# Reading a nanobody interface, variant by variant

The target is an EthD family reductase: MIRITGTYVWREGARFDHETYEREHMALTRELLTPLGLTRLEAERFLHPKGPRAGEPVAATNAYFASLEQAQAALAQAGAQLAAHVAQYTDLQPQLRLSQLTSIA

The starting binder is a nanobody, numbered sequentially along its chain: EVQLVESGGGLVQPGGSLTLSCAASGSIDIDLVMAWYRQAPGKKRELVAGILSDGSAYYMDSVKGRFTISRDNAKNSVYLQMNSLRAEDTAVYYCAAWVFRNGWLDQYWGQGTLVTVSS

Predicted starting complex, target first:
């Protein structure tokens, strides 16, 4: 199982609209990636009781695929449209990671 | 660092052909995806064609059968053969790469090359 993770890291003075991210961006992501092999999609909201400090994560998207080839196709076909939508909810840029998962339990 | 340099843009008549080239330089161990995007004036940037690490290619519907993406790993280069060009193909064309590097998945863009299809 392959996972693409996009993490939003707080910057002093940044804007992050969690409502638009969780509703509109996640809906667009599911719409675009489901035909490309998306098997699971998660939005994380990091908990900061006193507000985030610079360098701390505030949100992350986790997108899961059965194979590397499907994850590559998702980046090629949907990546630019998804990236263009980011400005609707934040002035941060996500930091992307790619990993292979082994299910333990 | 990875740098992408596009070439091959220009003015061409409808029905004509162009080949775009994208040369990658820097420490490239192997990308995950290389792709061509385009942006016409007043429009959003859109995927034209992508090529995966295994050589598989993807195309937007409007260019299928007219455009061919290919890669030459020995030259670290990607090509877009554009045939049967139409006025609606007029745009700045950008090369992009998704590269796994130092534990991160990074995206790189070229500067763009203008393609104008006009009589």
């Amino acid at each position: 199982m392959i996972r693409i993770t996009g993490t939003y890291v707080w910057r002093e003075g940044a804007r992050f609209d969690h409502e638009t991210y969780e509703r509109e961006h996640m809906a667009l992501t599911r719409e675009l990636l489901t035909p490309l092999g998306l098997t699971r999609l998660e939005a994380e909201r990091f908990l900061h009781p006193k507000g985030p400090r610079a360098g701390e994560p505030v949100a992350a998207t986790n997108a899961y695929f059965a194979s590397l080839e499907q994850a590559q196709a998702a980046l090629a076909q949907a990546g630019a449209q998804l990236a263009a939508h980011v400005a609707q909810y934040t002035d941060l840029q996500p930091q992307l990671r790619l990993s292979q998962l082994t299910s333990i339990a | 660092e990875v740098q992408l340099v596009e070439s091959g843009g220009g003015l061409v008549q409808p029905g004509g052909s162009l080949t775009l080239s994208c040369a990658a330089s820097g420490s490239i161990d192997i990308d995950l995806v290389m792709a061509w995007y385009r942006q016409a004036p007043g429009k959003k940037r859109e995927l034209v064609a992508g090529i995966l690490s295994d050589g598989s290619a993807y195309y937007m519907d409007s260019v299928k059968g007219r455009f061919t993406i290919s890669r030459d790993n020995a030259k670290n280069s990607v090509y877009l053969q554009m045939n049967s060009l139409r006025a609606e193909d007029t745009a700045v064309y950008y090369c992009a790469a998704w590269v796994f590097r130092n534990g991160w998945l990074d995206q790189y863009w070229g500067q763009g090359t203008l393609v104008t299809v006009s009589s």

All structures and binding effects here are computed predictions, not experimental measurements.

## 1. L32I/L52Y

What would you expect from applying L32I/L52Y to the starting binder, our first baseline?

Prediction: Weaker binding, likely. Binder L32 in CDR1 rests against target Q72 and L98, while L52 in CDR2 also meets Q72. The variant has no reliable pose, so its contacts are unknown, and the effects of the two substitutions cannot be separated.

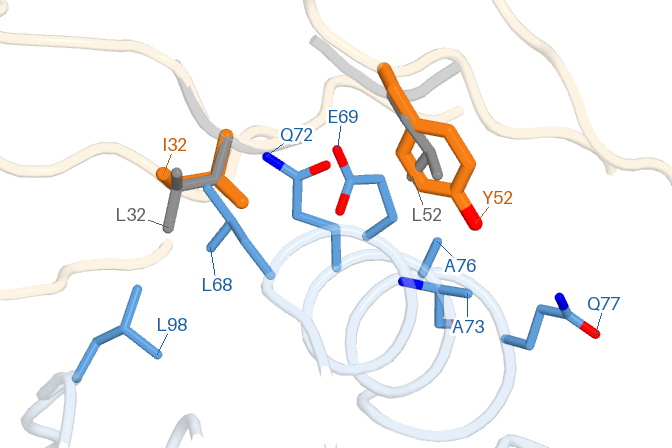
L32I/L52Y laid onto the baseline pose, with old side chains gray, new ones orange and target residues, including Q72, A73 and L98, blue. The close-ups each come from a single predicted structure, whose polar contacts are dashed; the text counts only contacts that most of the models share.

## 2. S53Q/W98I

Does binding rise after S53Q/W98I?

Prediction: No, it falls. Binder S53 in CDR2 hydrogen-bonds to target Q72, and W98 in CDR3 lies against target L75 and L96. A longer glutamine might misplace the bond, or isoleucine might cover too little of the leucines. The variant cannot be placed confidently, and either substitution could be responsible.

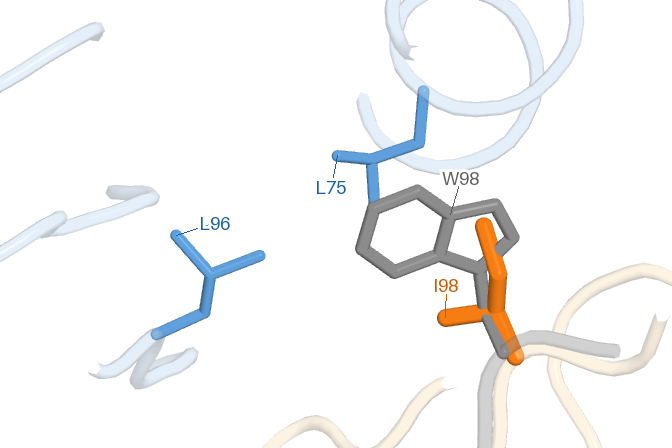
The W98I substitution beside target L75 and L96.

## 3. W104N

In what direction, if any, would W104N move binding?

Prediction: It stays about level, and the baseline is kept. The CDR3 tryptophan lies across target strand residues Q95 and R97, whereas asparagine hydrogen-bonds to R97. Elsewhere, binder W98 gains a bond to the target's L75 backbone and W109 reaches target A80, while L32 leaves target L98. These exchanges may roughly cancel.

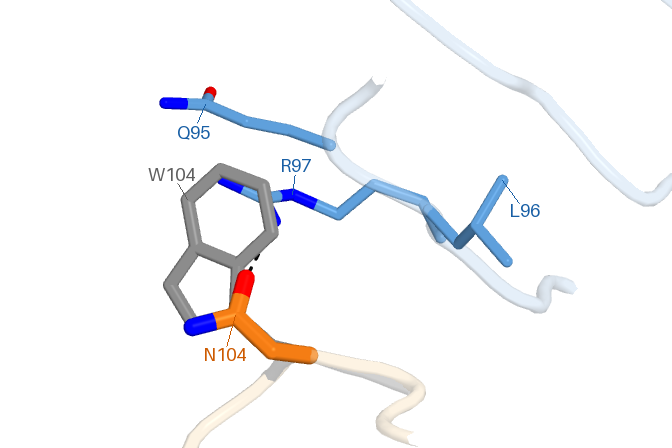
W104N beside target Q95, L96 and R97.

## 4. L105T

Quick question: does L105T make the nanobody bind better?

Prediction: No, it binds far worse. Binder L105 in CDR3 nestles among target L75, L96 and R97, and forms a backbone-to-backbone hydrogen bond with L96. No dependable pose emerges with threonine. Its shorter, polar side chain probably suits this greasy patch poorly and may unsettle the backbone pairing.

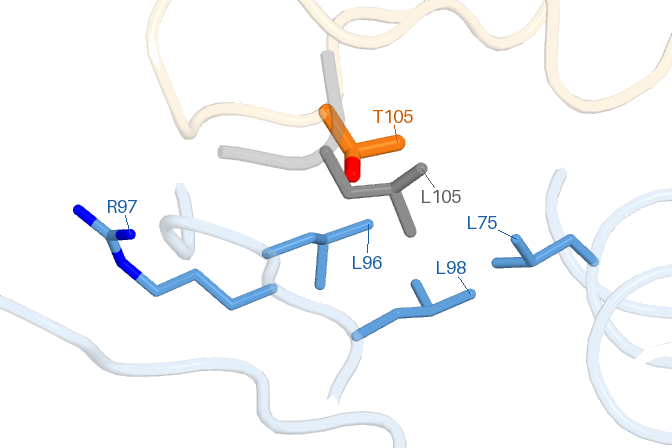
L105T with target L75, L96, R97 and L98.

## 5. L52F

Could you say whether L52F is a favorable change?

Prediction: No, it is unfavorable. The binder's leucine sits against Q72 on the target helix, and the phenylalanine variant's placement is uncertain. Both side chains are hydrophobic, so the difficulty may be the ring's size and rigidity.

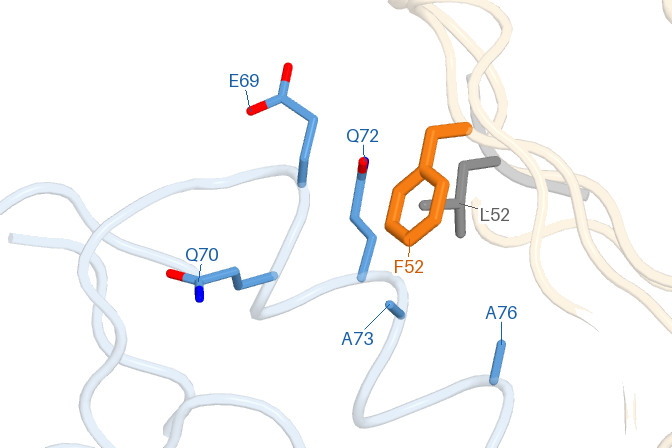
L52F near target E69, Q72, A73 and A76.

## 6. W98E

What would you expect if the binder carried W98E?

Prediction: Much weaker binding. The large ring covering target L75 and L96 gives way to a negatively charged side chain, and no convincing complex results. Burying a carboxylate against leucines means stripping away its water without supplying a polar partner, a plausible reason for the drop.

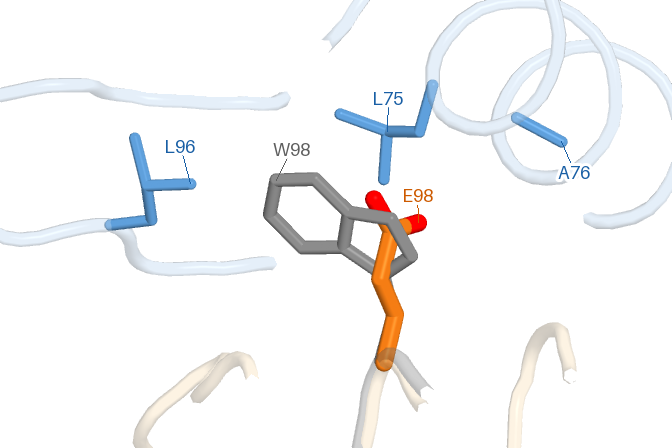
W98E with target L75, A76 and L96.

## 7. Q107L

Does binding rise with Q107L?

Prediction: Yes, it rises, and Q107L joins the baseline. Neither side chain at this CDR3 position holds a steady target contact. However, binder W98 gains a hydrogen bond to the target's L75 backbone and contact with G79, while framework W109 meets target A80. Leucine may help seat the loop, though W104N shows similar gains without a predicted benefit, so the explanation is incomplete.

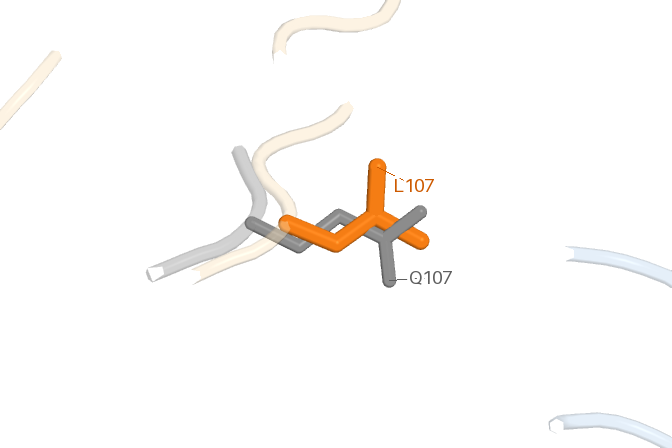
Q107L, with no target residue near enough to draw.

## 8. D54T

Which way, if any, would D54T move binding?

Prediction: Upward, and D54T is carried forward. Binder D54 in CDR2 puts a negative charge close to the target's negative E69. Neutral threonine makes no lasting contact here, so relief of repulsion is the likely benefit. Binder L107 also now settles against target A80.

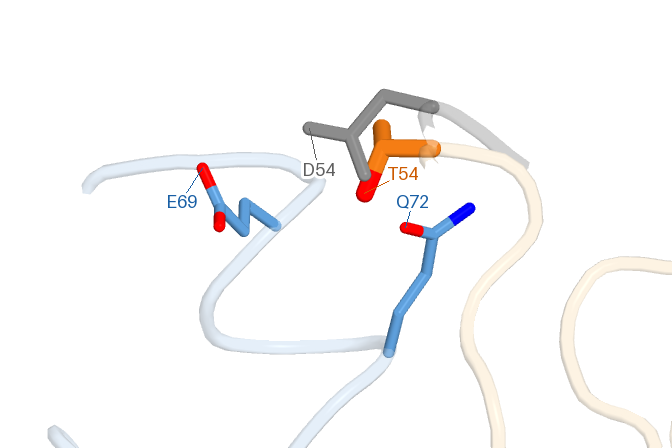
D54T near target E69 and Q72.

## 9. S53D

Does S53D make the nanobody bind better?

Prediction: Yes, binding goes up, and this becomes the baseline. Serine and aspartate both hydrogen-bond to target Q72, so the contacts alone do not explain the gain. A carboxylate may be a stronger acceptor for the glutamine's amide.

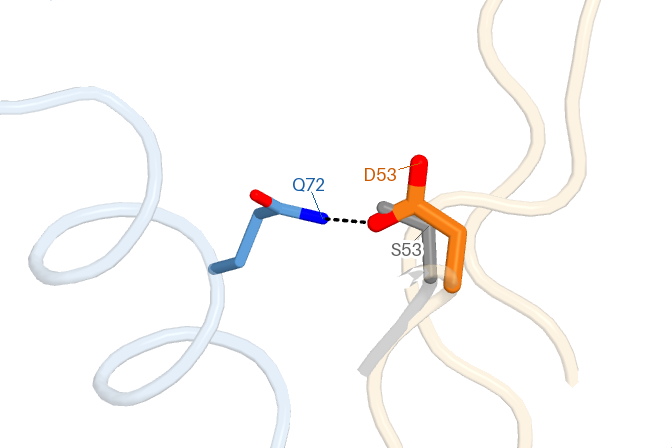
S53D beside target Q72.

## 10. L52G

Would L52G be a favorable substitution?

Prediction: No, it is strongly unfavorable. Leucine presses against target Q72, which glycine only grazes, and binder Y58 loses its contact with target A73. Removing the side chain probably leaves a gap against the helix and may loosen CDR2.

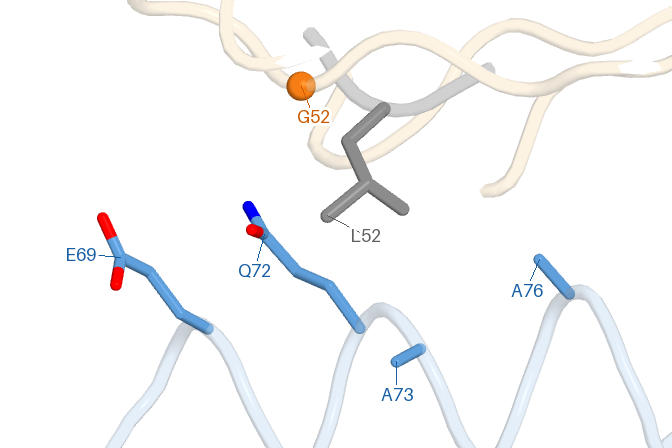
L52G with target E69, Q72, A73 and A76.

## 11. W104G

What should we expect from W104G?

Prediction: Much weaker binding. Tryptophan's coverage of target Q95 and R97 shrinks to a faint touch on L96, and binder S56 loses its hydrogen bond to target E69. Since asparagine is tolerated in the starting binder, this position seems to need a side chain that engages the strand, through either packing or hydrogen bonding. Glycine may also make the loop too flexible.

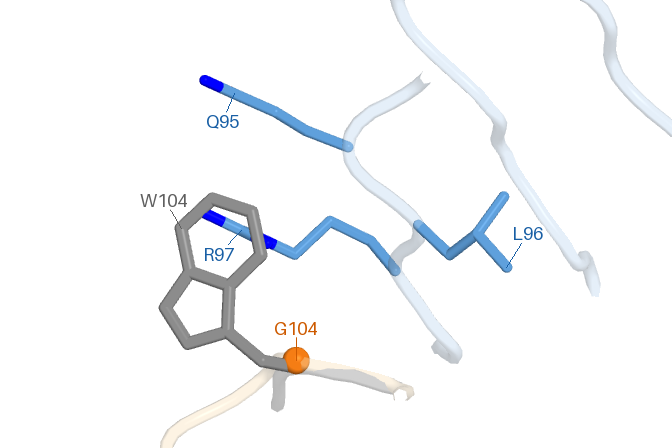
W104G beside target Q95, L96 and R97.

## 12. D31I/D53S

Does binding rise after D31I/D53S?

Prediction: Yes, it rises, and both substitutions enter the baseline. Binder position 31 in CDR1 has no stable target contact before or after, and the restored S53 keeps the hydrogen bond to target Q72. Binder L52 gains contact with target A73, while framework L47 leaves target Q77.

This design differs from variant 8 only by D31I and ranks above it, which suggests that isoleucine helps indirectly. The separate effect of restoring serine alongside I31 is unknown.

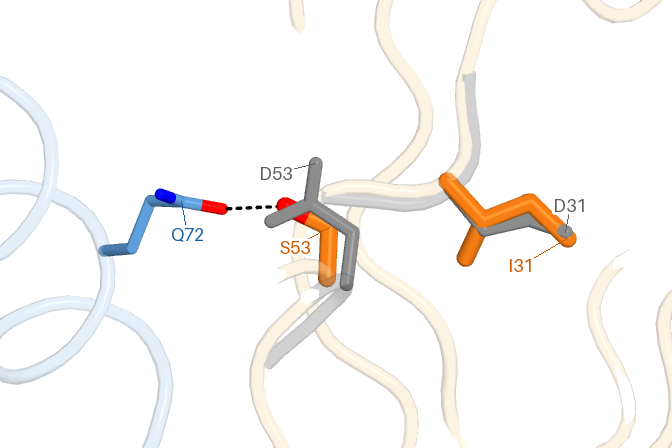
D31I/D53S with target Q72.

## 13. T54S

In what direction, if any, does T54S shift binding?

Prediction: It stays roughly put, so T54 remains. Threonine only brushes target E69 and Q72. Serine hydrogen-bonds to E69, which binder L52 now touches too. The new bond may simply replace bonds to water, bringing little net gain.

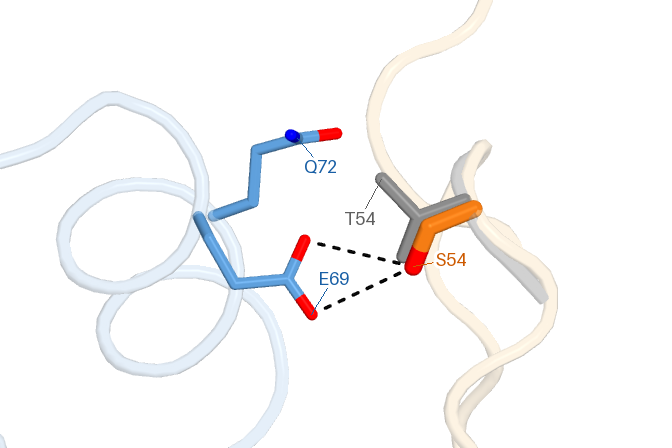
T54S beside target E69 and Q72.

## 14. N102G

Quick question: does N102G improve binding?

Prediction: No, it stays about the same, and the baseline keeps N102. Asparagine and glycine at this CDR3 position both make only glancing contact with target R97, so there is apparently little to lose by removing the side chain.

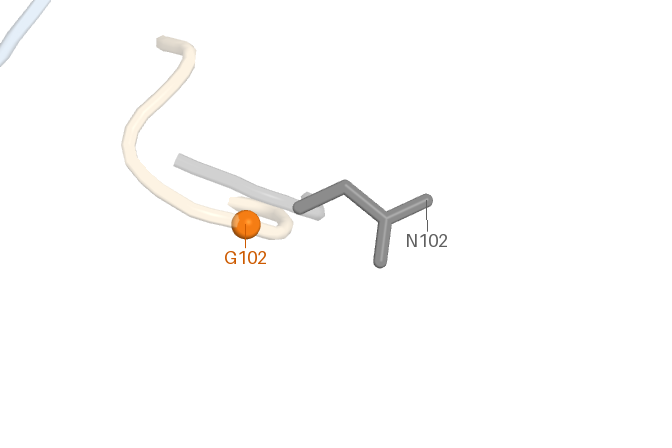
N102G, with no target residue close enough to show.

## 15. S53Y

Could you say whether S53Y favors binding?

Prediction: No, it is strongly unfavorable. Serine's hydrogen bond to target Q72 is replaced by one from the binder's backbone. Binder L52 loses target A73, while L47 regains target Q77. Serine and aspartate both fit here, so tyrosine is probably too bulky to preserve the same arrangement.

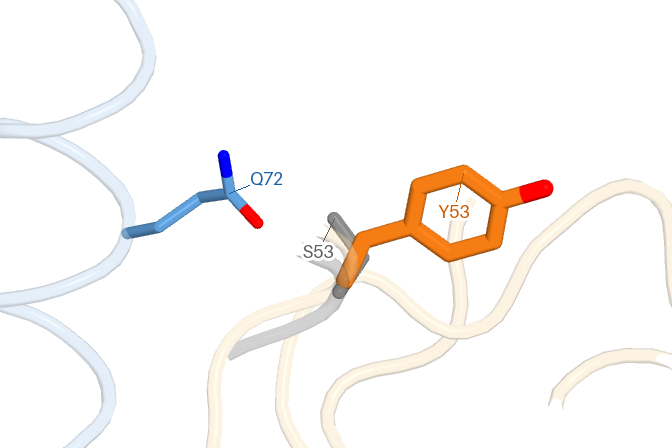
S53Y beside target Q72.

## 16. L52G with I31 and S53

What would you expect from L52G now that the baseline carries I31 and S53?

Prediction: Much weaker binding again. Leucine's contacts with target Q72 and A73 dwindle to a light touch on Q72, and binder L32 loses Q72 too. New contacts from binder L47 to target Q77, Y58 to target A76 and the S53 backbone to target Q72 apparently cannot replace the missing side chain.

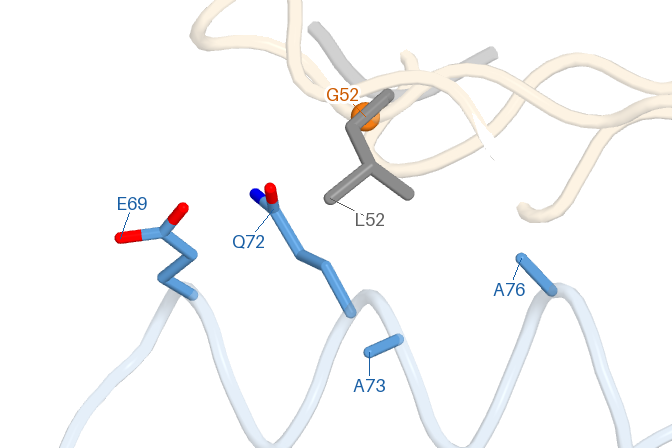
L52G near target E69, Q72, A73 and A76.

## 17. V33L

Does binding rise with V33L?

Prediction: No, it falls sharply, and V33 stays. Both side chains at this CDR1 position meet target Q72 and A76, but their surroundings change. Binder W98 loses its bond to the target's L75 backbone and its contact with G79, and L52 trades target A73 for E69. Framework Y37 gains a bond to the target's A76 backbone, and L47 reaches target Q77. The longer leucine may nudge the binder into a poorer fit.

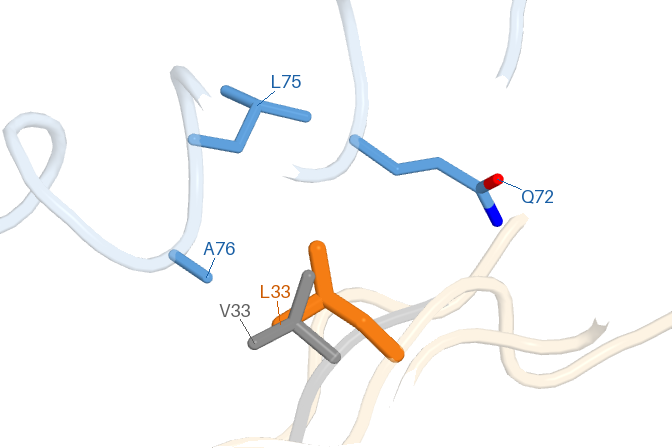
V33L with target Q72, L75 and A76.

## What this target wants from a binder

The best design overall is variant 12, which carries D31I/D54T/Q107L relative to the start. It has a confidently modelled interface and is predicted to bind far better than the starting nanobody.

Its sequence is: EVQLVESGGGLVQPGGSLTLSCAASGSIDIILVMAWYRQAPGKKRELVAGILSTGSAYYMDSVKGRFTISRDNAKNSVYLQMNSLRAEDTAVYYCAAWVFRNGWLDLYWGQGTLVTVSS

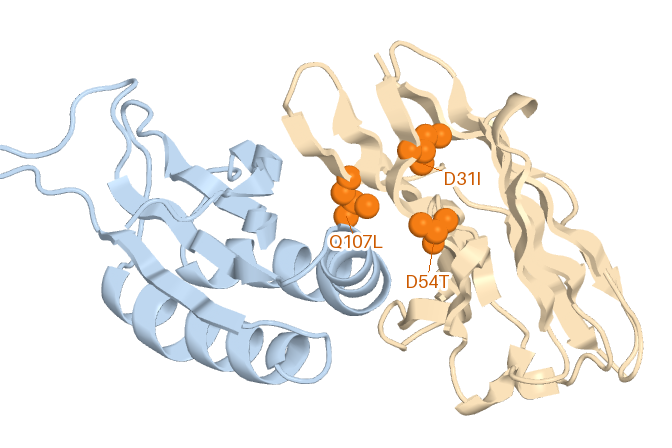
The final complex, with the target pale blue, the binder pale orange and the D31I/D54T/Q107L side chains as orange spheres.

The predictions favor a hydrophobic CDR3 anchor. Binder W98 and L105 cover target L75 and L96, and each also hydrogen-bonds to the target's backbone. Binder position 104 needs to engage the strand around target R97, with tryptophan or asparagine, while L107 and W109 rest against target A80.

Along the target helix, they favor closely matched sizes: valine at binder position 33, leucine at 52, and serine or aspartate at 53 to bond with target Q72. A small neutral residue suits binder position 54, near the target's E69, and isoleucine appears preferable to aspartate at binder position 31.

They argue against glutamate at binder position 98, threonine at 105, negative charge at 54, glycine at 52 or 104, and extra bulk at 33 or aromatic rings at 52 or 53.